Side-chain swaps in an antibody Fv against a DnaA N-terminal domain-containing protein

The starting design was an antibody Fv modelled against a bacterial DnaA N-terminal domain-containing protein. All structures and binding effects here are model predictions, and experiments might show otherwise.

Target: MPNKTKTASGGKEGALWELQRVLSTEFSKYVLAHPELDVQIPDGAQIVFHMEDNPEFNRWARKVAHSQMAKNQPMIVIKVAGLSPVPPSRLINPQVDLSPAT

Starting design: VH: QVQLQQSGPELEKPGASVKISCKASGYFLLLYSMNWVKQSHGKSLEWIGLIELLDGKTSYNQKFRGKATLTVDKSSSTAYMDLLSLTSEDSAVYFCARKRVLRSYINYWGSGTPVTVSS VL: DIELTQSPAIMSASPGEKVTMTCSASSSVSSIHWYQQKSGTSPKRWIYDTSKLASGVPGRFSGSGSGNSYSLTISSVEAEDDATYYCQQFSNNILTFGSGTKVEIK

Predicted starting complex, target first:
Amino acid sequence: MPNKTKTASGGKEGALWELQRVLSTEFSKYVLAHPELDVQIPDGAQIVFHMEDNPEFNRWARKVAHSQMAKNQPMIVIKVAGLSPVPPSRLINPQVDLSPAT
Amino acid sequence: QVQLQQSGPELEKPGASVKISCKASGYFLLLYSMNWVKQSHGKSLEWIGLIELLDGKTSYNQKFRGKATLTVDKSSSTAYMDLLSLTSEDSAVYFCARKRVLRSYINYWGSGTPVTVSS
Amino acid sequence: DIELTQSPAIMSASPGEKVTMTCSASSSVSSIHWYQQKSGTSPKRWIYDTSKLASGVPGRFSGSGSGNSYSLTISSVEAEDDATYYCQQFSNNILTFGSGTKVEIK
Repeated sequence: MPNKTKTASGGKEGALWELQRVLSTEFSKYVLAHPELDVQIPDGAQIVFHMEDNPEFNRWARKVAHSQMAKNQPMIVIKVAGLSPVPPSRLINPQVDLSPAT
Repeated sequence: QVQLQQSGPELEKPGASVKISCKASGYFLLLYSMNWVKQSHGKSLEWIGLIELLDGKTSYNQKFRGKATLTVDKSSSTAYMDLLSLTSEDSAVYFCARKRVLRSYINYWGSGTPVTVSS
Repeated sequence: DIELTQSPAIMSASPGEKVTMTCSASSSVSSIHWYQQKSGTSPKRWIYDTSKLASGVPGRFSGSGSGNSYSLTISSVEAEDDATYYCQQFSNNILTFGSGTKVEIK
């Protein structure tokens, strides 16, 4: 994967690259917690993500993968239903103390 | 094919520092660690340390703590090794080598970066 | 701290001979991997997970062993096998190489 965004970040293609980055990170976290899945991924495989409800991303991701593949490189398609939401905050029961510090 | 491109040869004086790069070409996942290996002329392979590409966690050969520092720039798929306070004993070829985190063998080796420290 | 001791350090062989080199670990390991390095080049993955041959490695190579004791065997050496062979282990986030066995073909 190119880890660089193209110029003019924030465009439609920039959002697709960001989604690709998020999926790659999340898949890597998942595989590291599931060693049986790691065994199924050949060395040097091209990974292509497919999101159930995102046909624009899916078409783009396959195009990028084909443009980057070497001859005879294995390709693995990872189908996902979606991403779990990122929680807005990790604080547990924050308390405001209204007593004056001074 | 995955290729590891290392920066070119270095000539340095004693006491200087050097930064060596190792860039993975092609599309890759963050399932790997980048390992660094020293080989002095006519000598065996000596592991320096590793850095996990996902979170930047490191593990070092105790011999190289304080000598080598490993970093990674995920946006450019480039790993770096800094060698500090160079002496003639640091003259060697330095390899980067990529390993799957969950497997114990090295998949691919870089081409090597010669470093020469002259008085 | 696991140390790997390779033996012999250097060996000579004529084409067609069977050669065996060993890699002994100071503590039990789950597997040993082997790399071939020719002069002036990067090492290449040769045998992994003790006995599996990397792509392109000739069938005359084999690996075996368990626990503390592992070996690499070439059933009938050829001139192209002239190289140094390193064993390697990885445990507890520490990677260790053996000192190497240099094979010289007459």

Numbering runs sequentially along each chain, with no antibody scheme. Binder residues are marked heavy or light, and unmarked residues are the target's.

The heavy chain made most of the contacts. CDR-H1 lay along the target helix running through Gln20, Ser28 and Leu32, while CDR-H3 reached from Leu32 to the acidic pair Asp38 and Asp43. Light Arg45, in the framework, formed a salt bridge with Asp43. Each round was built on and compared with the best design so far, called the reference.

Round 1 made heavy L102K in CDR-H3, where the leucine had rested against Leu32, Pro35 and Asp38. The variant was predicted to be a weaker binder than the reference and was dropped. It could not be placed reliably, but a charged side chain probably suited the greasy surface of Leu32 and Pro35 poorly, even with an aspartate nearby.

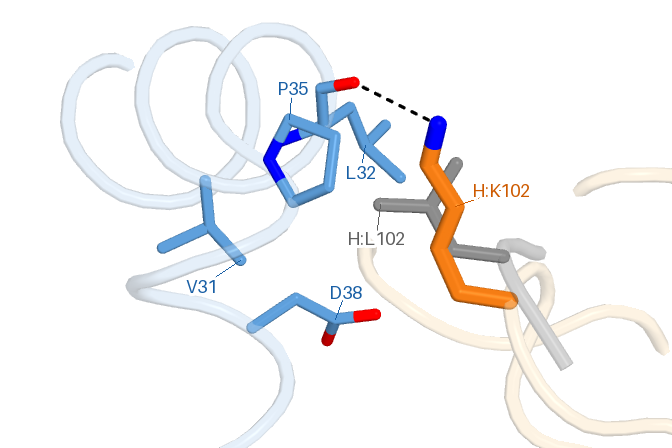
Heavy L102K beside target Val31, Leu32, Pro35 and Asp38, with the old side chain gray, the new one orange and target residues blue. Each close-up shows one of several predicted models, with close polar atoms joined by dashes; some don't hold up in repeat predictions, and the text doesn't count them.

Round 2 combined heavy F28R/Y108W. The phenylalanine had grazed Met1, Asn3 and Ser24, and the tyrosine had grazed Asp43 and Gly44. Under these swaps, predicted affinity held steady, so the reference stayed. Heavy Arg28 only brushed Ser24, and heavy Trp108 leaned on Asp43. Neither original ring seemed to have contributed much.

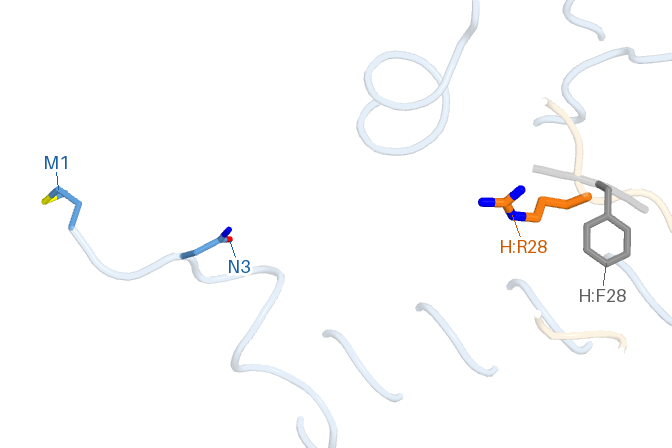
Heavy F28R with target Met1 and Asn3.

Round 3 tried heavy Y27H/R103Y. The tyrosine had hydrogen-bonded to Gln20 and lain against it, Gln46 and Gln68. The arginine had formed salt bridges with Asp38 and Asp43 and a hydrogen bond to the Asp38 backbone. With this pair, modelled affinity slipped, and the reference stayed. No dependable pose emerged, so the smaller ring, the lost charge or both could have been responsible.

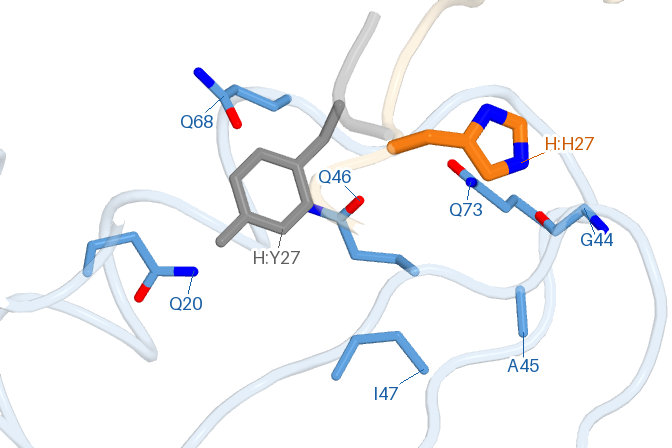
Heavy Y27H among target Gln20, Gln46, Ile47 and Gln68.

Round 4 paired heavy L31V/R100Y. The leucine had sat against Ser28, Val31 and Leu32. The arginine had bridged Asp38 and Asp43, hydrogen-bonded to the backbones of Asp38 and Ile41, and lain along Ile41. The binder was predicted to hold the target far less tightly, and the pair was discarded. Its placement was uncertain. Tyrosine could hardly reproduce that charged network, though the shorter valine may also have hurt.

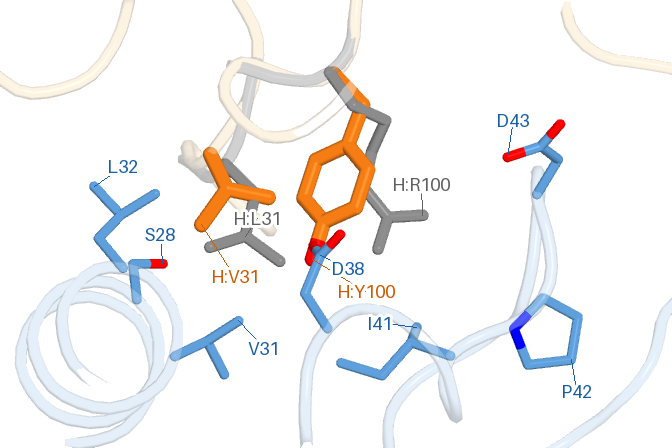
Heavy L31V/R100Y laid onto the earlier design's pose, near target Ser28, Val31, Leu32, Asp38 and Asp43.

Round 5 made heavy L30H/Y108R. The leucine had a backbone hydrogen bond with Ser28, and the tyrosine had skimmed Asp43 and Gly44. The swaps did not appreciably alter predicted binding and were not kept. Heavy His30 touched Ser24 and Ser28 and hydrogen-bonded to the latter, while heavy Arg108 hardly reached Asp43. The pose shifted: heavy Tyr27 left Gln20 and Gln46 for Gly44, heavy Phe28 met Ser24, and heavy Gly26 gained a backbone hydrogen bond with Gln73. Gains and losses apparently cancelled.

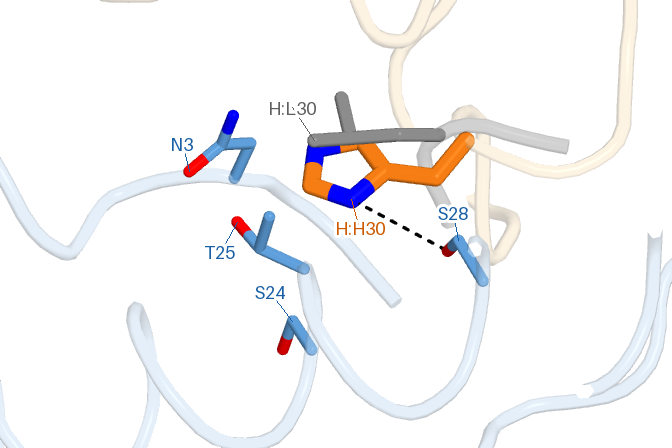
Heavy L30H with target Asn3, Ser24, Thr25 and Ser28.

Round 6 tried heavy Y27L/R103Y, replacing the ring among Gln20, Gln46 and Gln68 and the arginine on Asp38 and Asp43. The variant's computed affinity decreased sharply, and the reference stayed. There was no trustworthy pose. Since round 3 shared heavy R103Y and lost less, leucine seemed a poorer fit than histidine at heavy 27, perhaps because it has neither a flat ring nor a polar group.

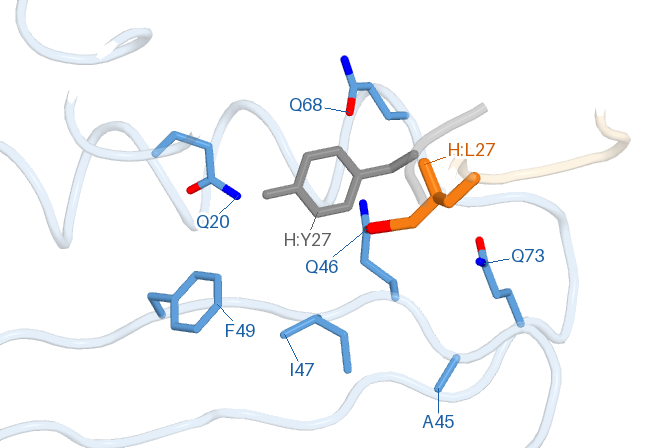
Heavy Y27L among target Gln20, Gln46, Ile47, Phe49 and Gln68.

Round 7 combined heavy F28W/L102K. The phenylalanine had only skirted Met1, Asn3 and Ser24, and the leucine had covered Leu32, Pro35 and Asp38. This variant was predicted to be a weaker binder and was set aside. Heavy Trp28 made a backbone hydrogen bond with Ser24, and heavy Lys102 reached Leu32 and Asp38 but missed Pro35. The lysine, already costly alone, was the likelier cause.

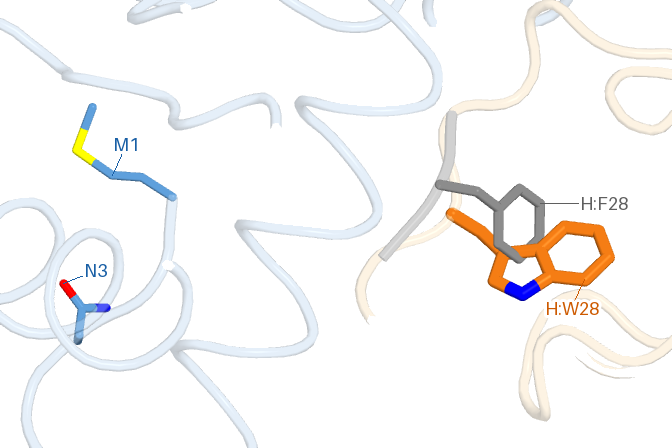
Heavy F28W with target Met1 and Asn3.

Round 8 made heavy L102D, again replacing the leucine on Leu32, Pro35 and Asp38. Under this swap, predicted affinity went down steeply, and the reference stayed. The complex could not be modelled with confidence. Aspartate would give up the hydrophobic contact and also put a negative charge near Asp38, which may explain why it cost more than lysine.

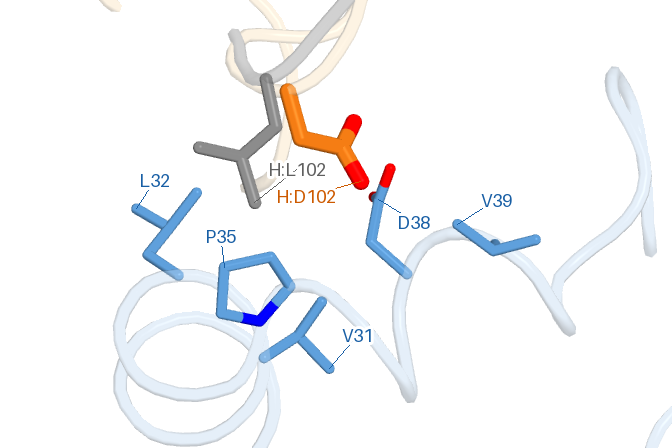
Heavy L102D laid onto the earlier design's pose, near target Leu32, Pro35, Asp38 and Val39.

Round 9 tried heavy Y27W/L30G. The tyrosine had hydrogen-bonded to Gln20 and touched Gln46 and Gln68, and the leucine had a backbone hydrogen bond with Ser28. With both swaps, modelled affinity climbed, and the variant became the reference. Heavy Trp27 lay against Gln20, Val64 and Gln68 and hydrogen-bonded to Gln68. Heavy Gly30 just brushed Ser28 and Leu32, and heavy Leu29 lost contact with Ile47. The indole plausibly offered more surface while retaining a donor, but this round could not divide the credit.

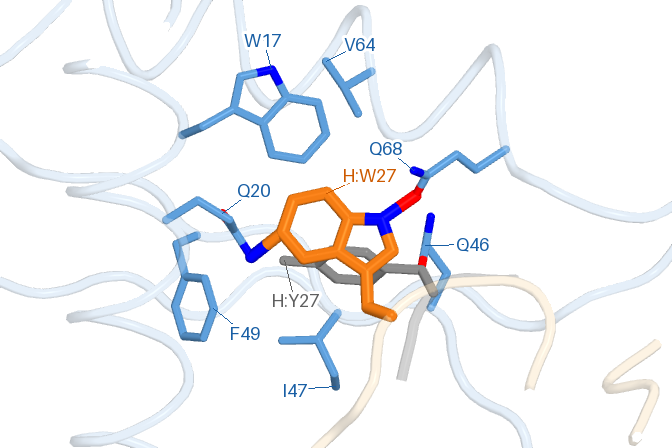
Heavy Y27W among target Trp17, Gln20, Val64 and Gln68.

Round 10 paired heavy L31W/R100Y, replacing the leucine on the Ser28 to Leu32 stretch and the arginine joining Asp38, Ile41 and Asp43. The binder was predicted to bind much less tightly, and the reference stayed. No reliable pose was found. Similar losses with a small and a large residue at heavy 31 cast suspicion on the shared heavy R100Y, without proving it.

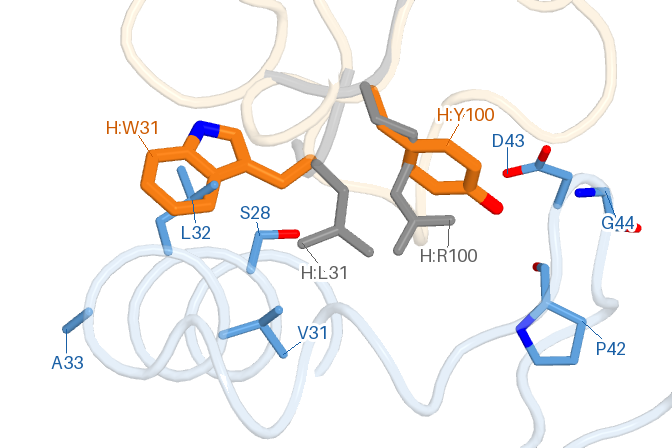
Heavy L31W/R100Y laid onto the earlier design's pose, near target Ser28, Val31, Leu32 and Asp43.

Round 11 made heavy Y32R/L102M. The tyrosine had grazed Gly44, and the leucine had rested on Leu32, Pro35 and Asp38. The pair greatly reduced predicted binding and was dropped. Heavy Met102 kept the leucine's partners, heavy Arg32 brushed Ala45, and heavy Trp27 gained contact with Trp60 and a hydrogen bond to the Ile47 backbone. However, heavy Val101 left Leu32, and heavy Arg103 lost its Asp43 salt bridge and its bond to the Asp38 backbone. Either swap might have unsettled CDR-H3.

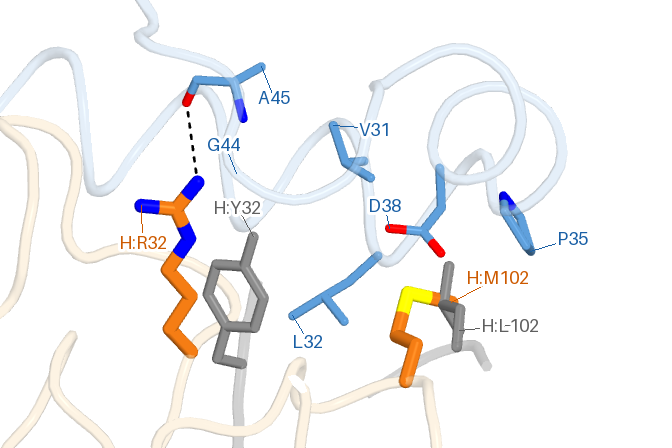
Heavy Y32R/L102M with target Leu32, Pro35, Asp38, Gly44 and Ala45.

Round 12 combined heavy G56E/N107L. The glycine, in CDR-H2, had no lasting target contact, and the asparagine, in CDR-H3, had hydrogen-bonded to Asp43. The variant's computed affinity increased, making it the reference. Heavy Glu56 stayed clear of the target, and heavy Leu107 settled against Asp43. Heavy Leu54 lost contact with Thr25, and light Arg45 lost its salt bridge. These contacts did not explain the gain.

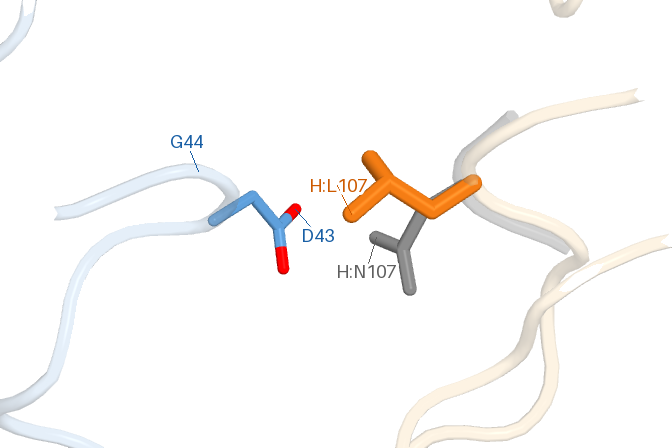
Heavy N107L with target Asp43 and Gly44.

Round 13 tried heavy G30S/L107I. In the reference, the glycine had a backbone hydrogen bond with Ser28 and the leucine lay against Asp43. The variant was predicted to be a weaker binder and was not kept. Heavy Ser30 merely grazed Ser24 and Ser28, while heavy Ile107 still touched Asp43. Light Arg45 regained its salt bridge to Asp43, but heavy Arg100 lost its own, and heavy Leu31 left Leu32. Either swap may have nudged the loops out of place.

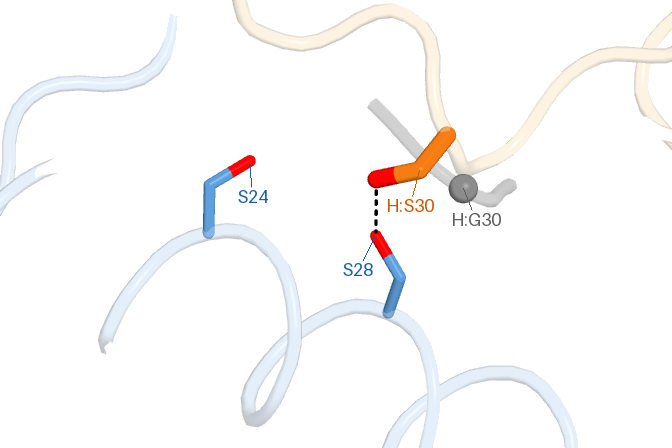
Heavy G30S with target Ser24 and Ser28.

Round 14 made heavy F28N, at a CDR-H1 position that by then had no consistent target contact. Under this swap, predicted affinity went up, and the variant became the reference. Heavy Asn28 hydrogen-bonded to Ser24 through both backbone and side chain and nestled against Ser24 and Ile47, although heavy Leu31 lost Leu32. A compact amide could probably pair with the serine in a way that the bulkier phenylalanine, arginine and tryptophan had not.

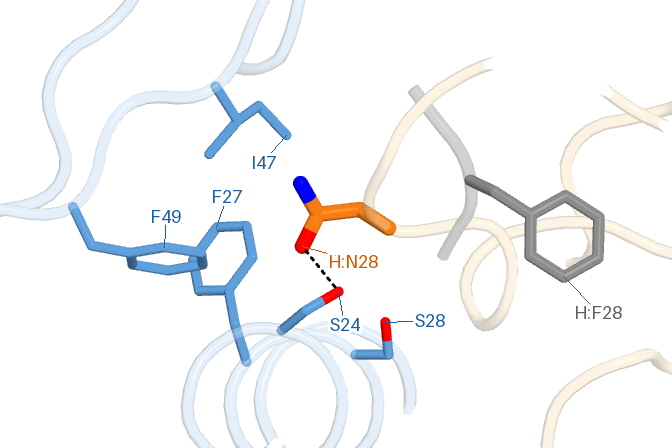
Heavy F28N with the old binder laid onto the new pose, near target Ser24, Phe27, Ser28 and Ile47.

Round 15 paired heavy G30A/R100S. The glycine had lightly touched Ser28 and Leu32, and the arginine had engaged Asp38, Ile41 and Asp43. With these swaps, modelled affinity fell a long way, and the reference stayed. The pose was unreliable. Serine lacks arginine's reach and charge, making it the likelier cause, though the alanine was not tested alone.

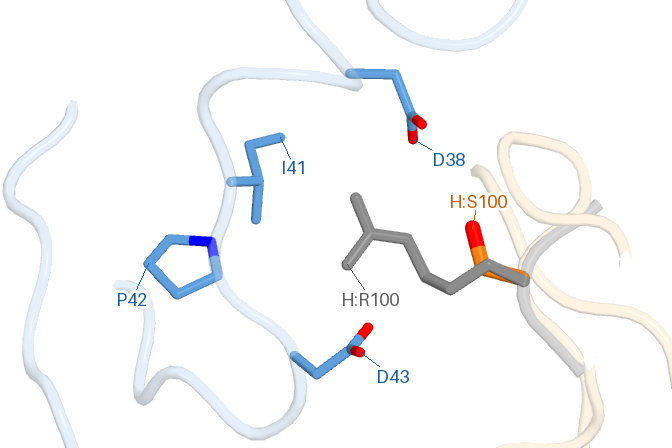
Heavy R100S laid onto the earlier design's pose, near target Asp38, Ile41, Pro42 and Asp43.

Round 16 made heavy W27Y. The tryptophan had lain against Pro2, Trp17 and Gln20 and hydrogen-bonded to Gln68. The binder was predicted to hold the target less tightly, so tryptophan was retained. Heavy Tyr27 rested on Gly44 instead, and heavy Asn28 lost its close fit against Ser24. This single swap showed that tryptophan mattered in this background, probably by filling its site and steadying its neighbour.

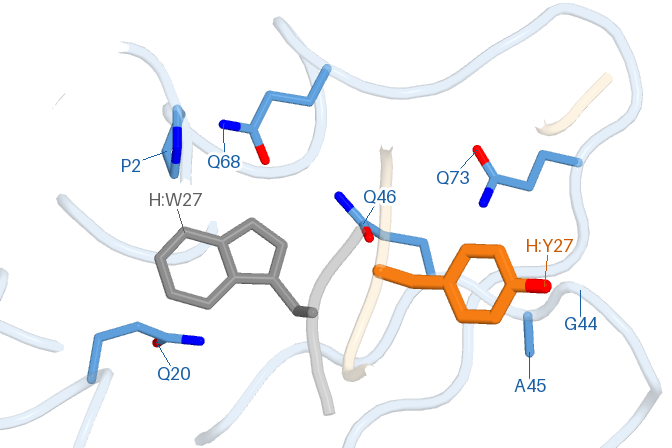
Heavy W27Y among target Pro2, Gln20, Gly44 and Gln68.

The best design came from round 14 and carried heavy Y27W/F28N/L30G/G56E/N107L. It was predicted to bind far better than the start, with a confidently modelled interface.

Final design: VH: QVQLQQSGPELEKPGASVKISCKASGWNLGLYSMNWVKQSHGKSLEWIGLIELLDEKTSYNQKFRGKATLTVDKSSSTAYMDLLSLTSEDSAVYFCARKRVLRSYILYWGSGTPVTVSS VL: DIELTQSPAIMSASPGEKVTMTCSASSSVSSIHWYQQKSGTSPKRWIYDTSKLASGVPGRFSGSGSGNSYSLTISSVEAEDDATYYCQQFSNNILTFGSGTKVEIK

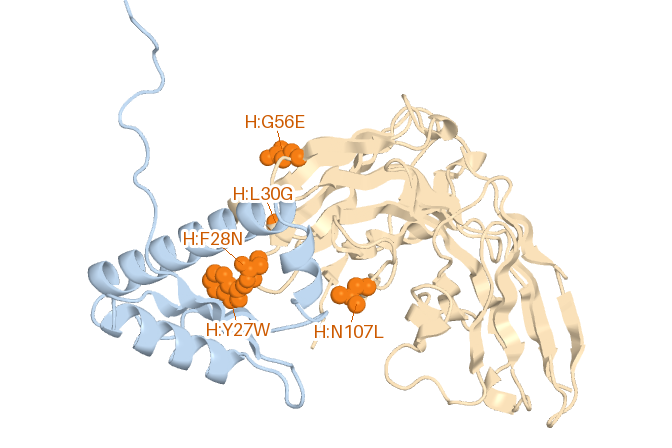
The whole final complex, with the target pale blue, the binder pale orange and the side chains that differ from the start as orange spheres.

In CDR-H1, the predictions favored tryptophan at heavy 27, against Pro2, Trp17, Gln20 and Gln68, and a small hydrogen-bonding amide at heavy 28, facing Ser24. Hydrophobic residues at heavy 31, 101 and 102 covered the helical surface from Val31 to Pro35, with heavy Leu54 alongside on Ser28 and Lys29. The acidic pair Asp38 and Asp43 appeared to want arginines at heavy 100 and 103, and Asp43 also met heavy Tyr105, heavy Leu107 and light Arg45. Heavy Gly30, Glu56 and Leu107 arrived in paired swaps, so their individual worth remained unknown.

The predictions argued against charge at heavy 102, especially negative charge, and against smaller side chains at heavy 27. They also favored leaving both CDR-H3 arginines alone: neither was swapped in isolation, but every variant lacking one was predicted to bind more weakly.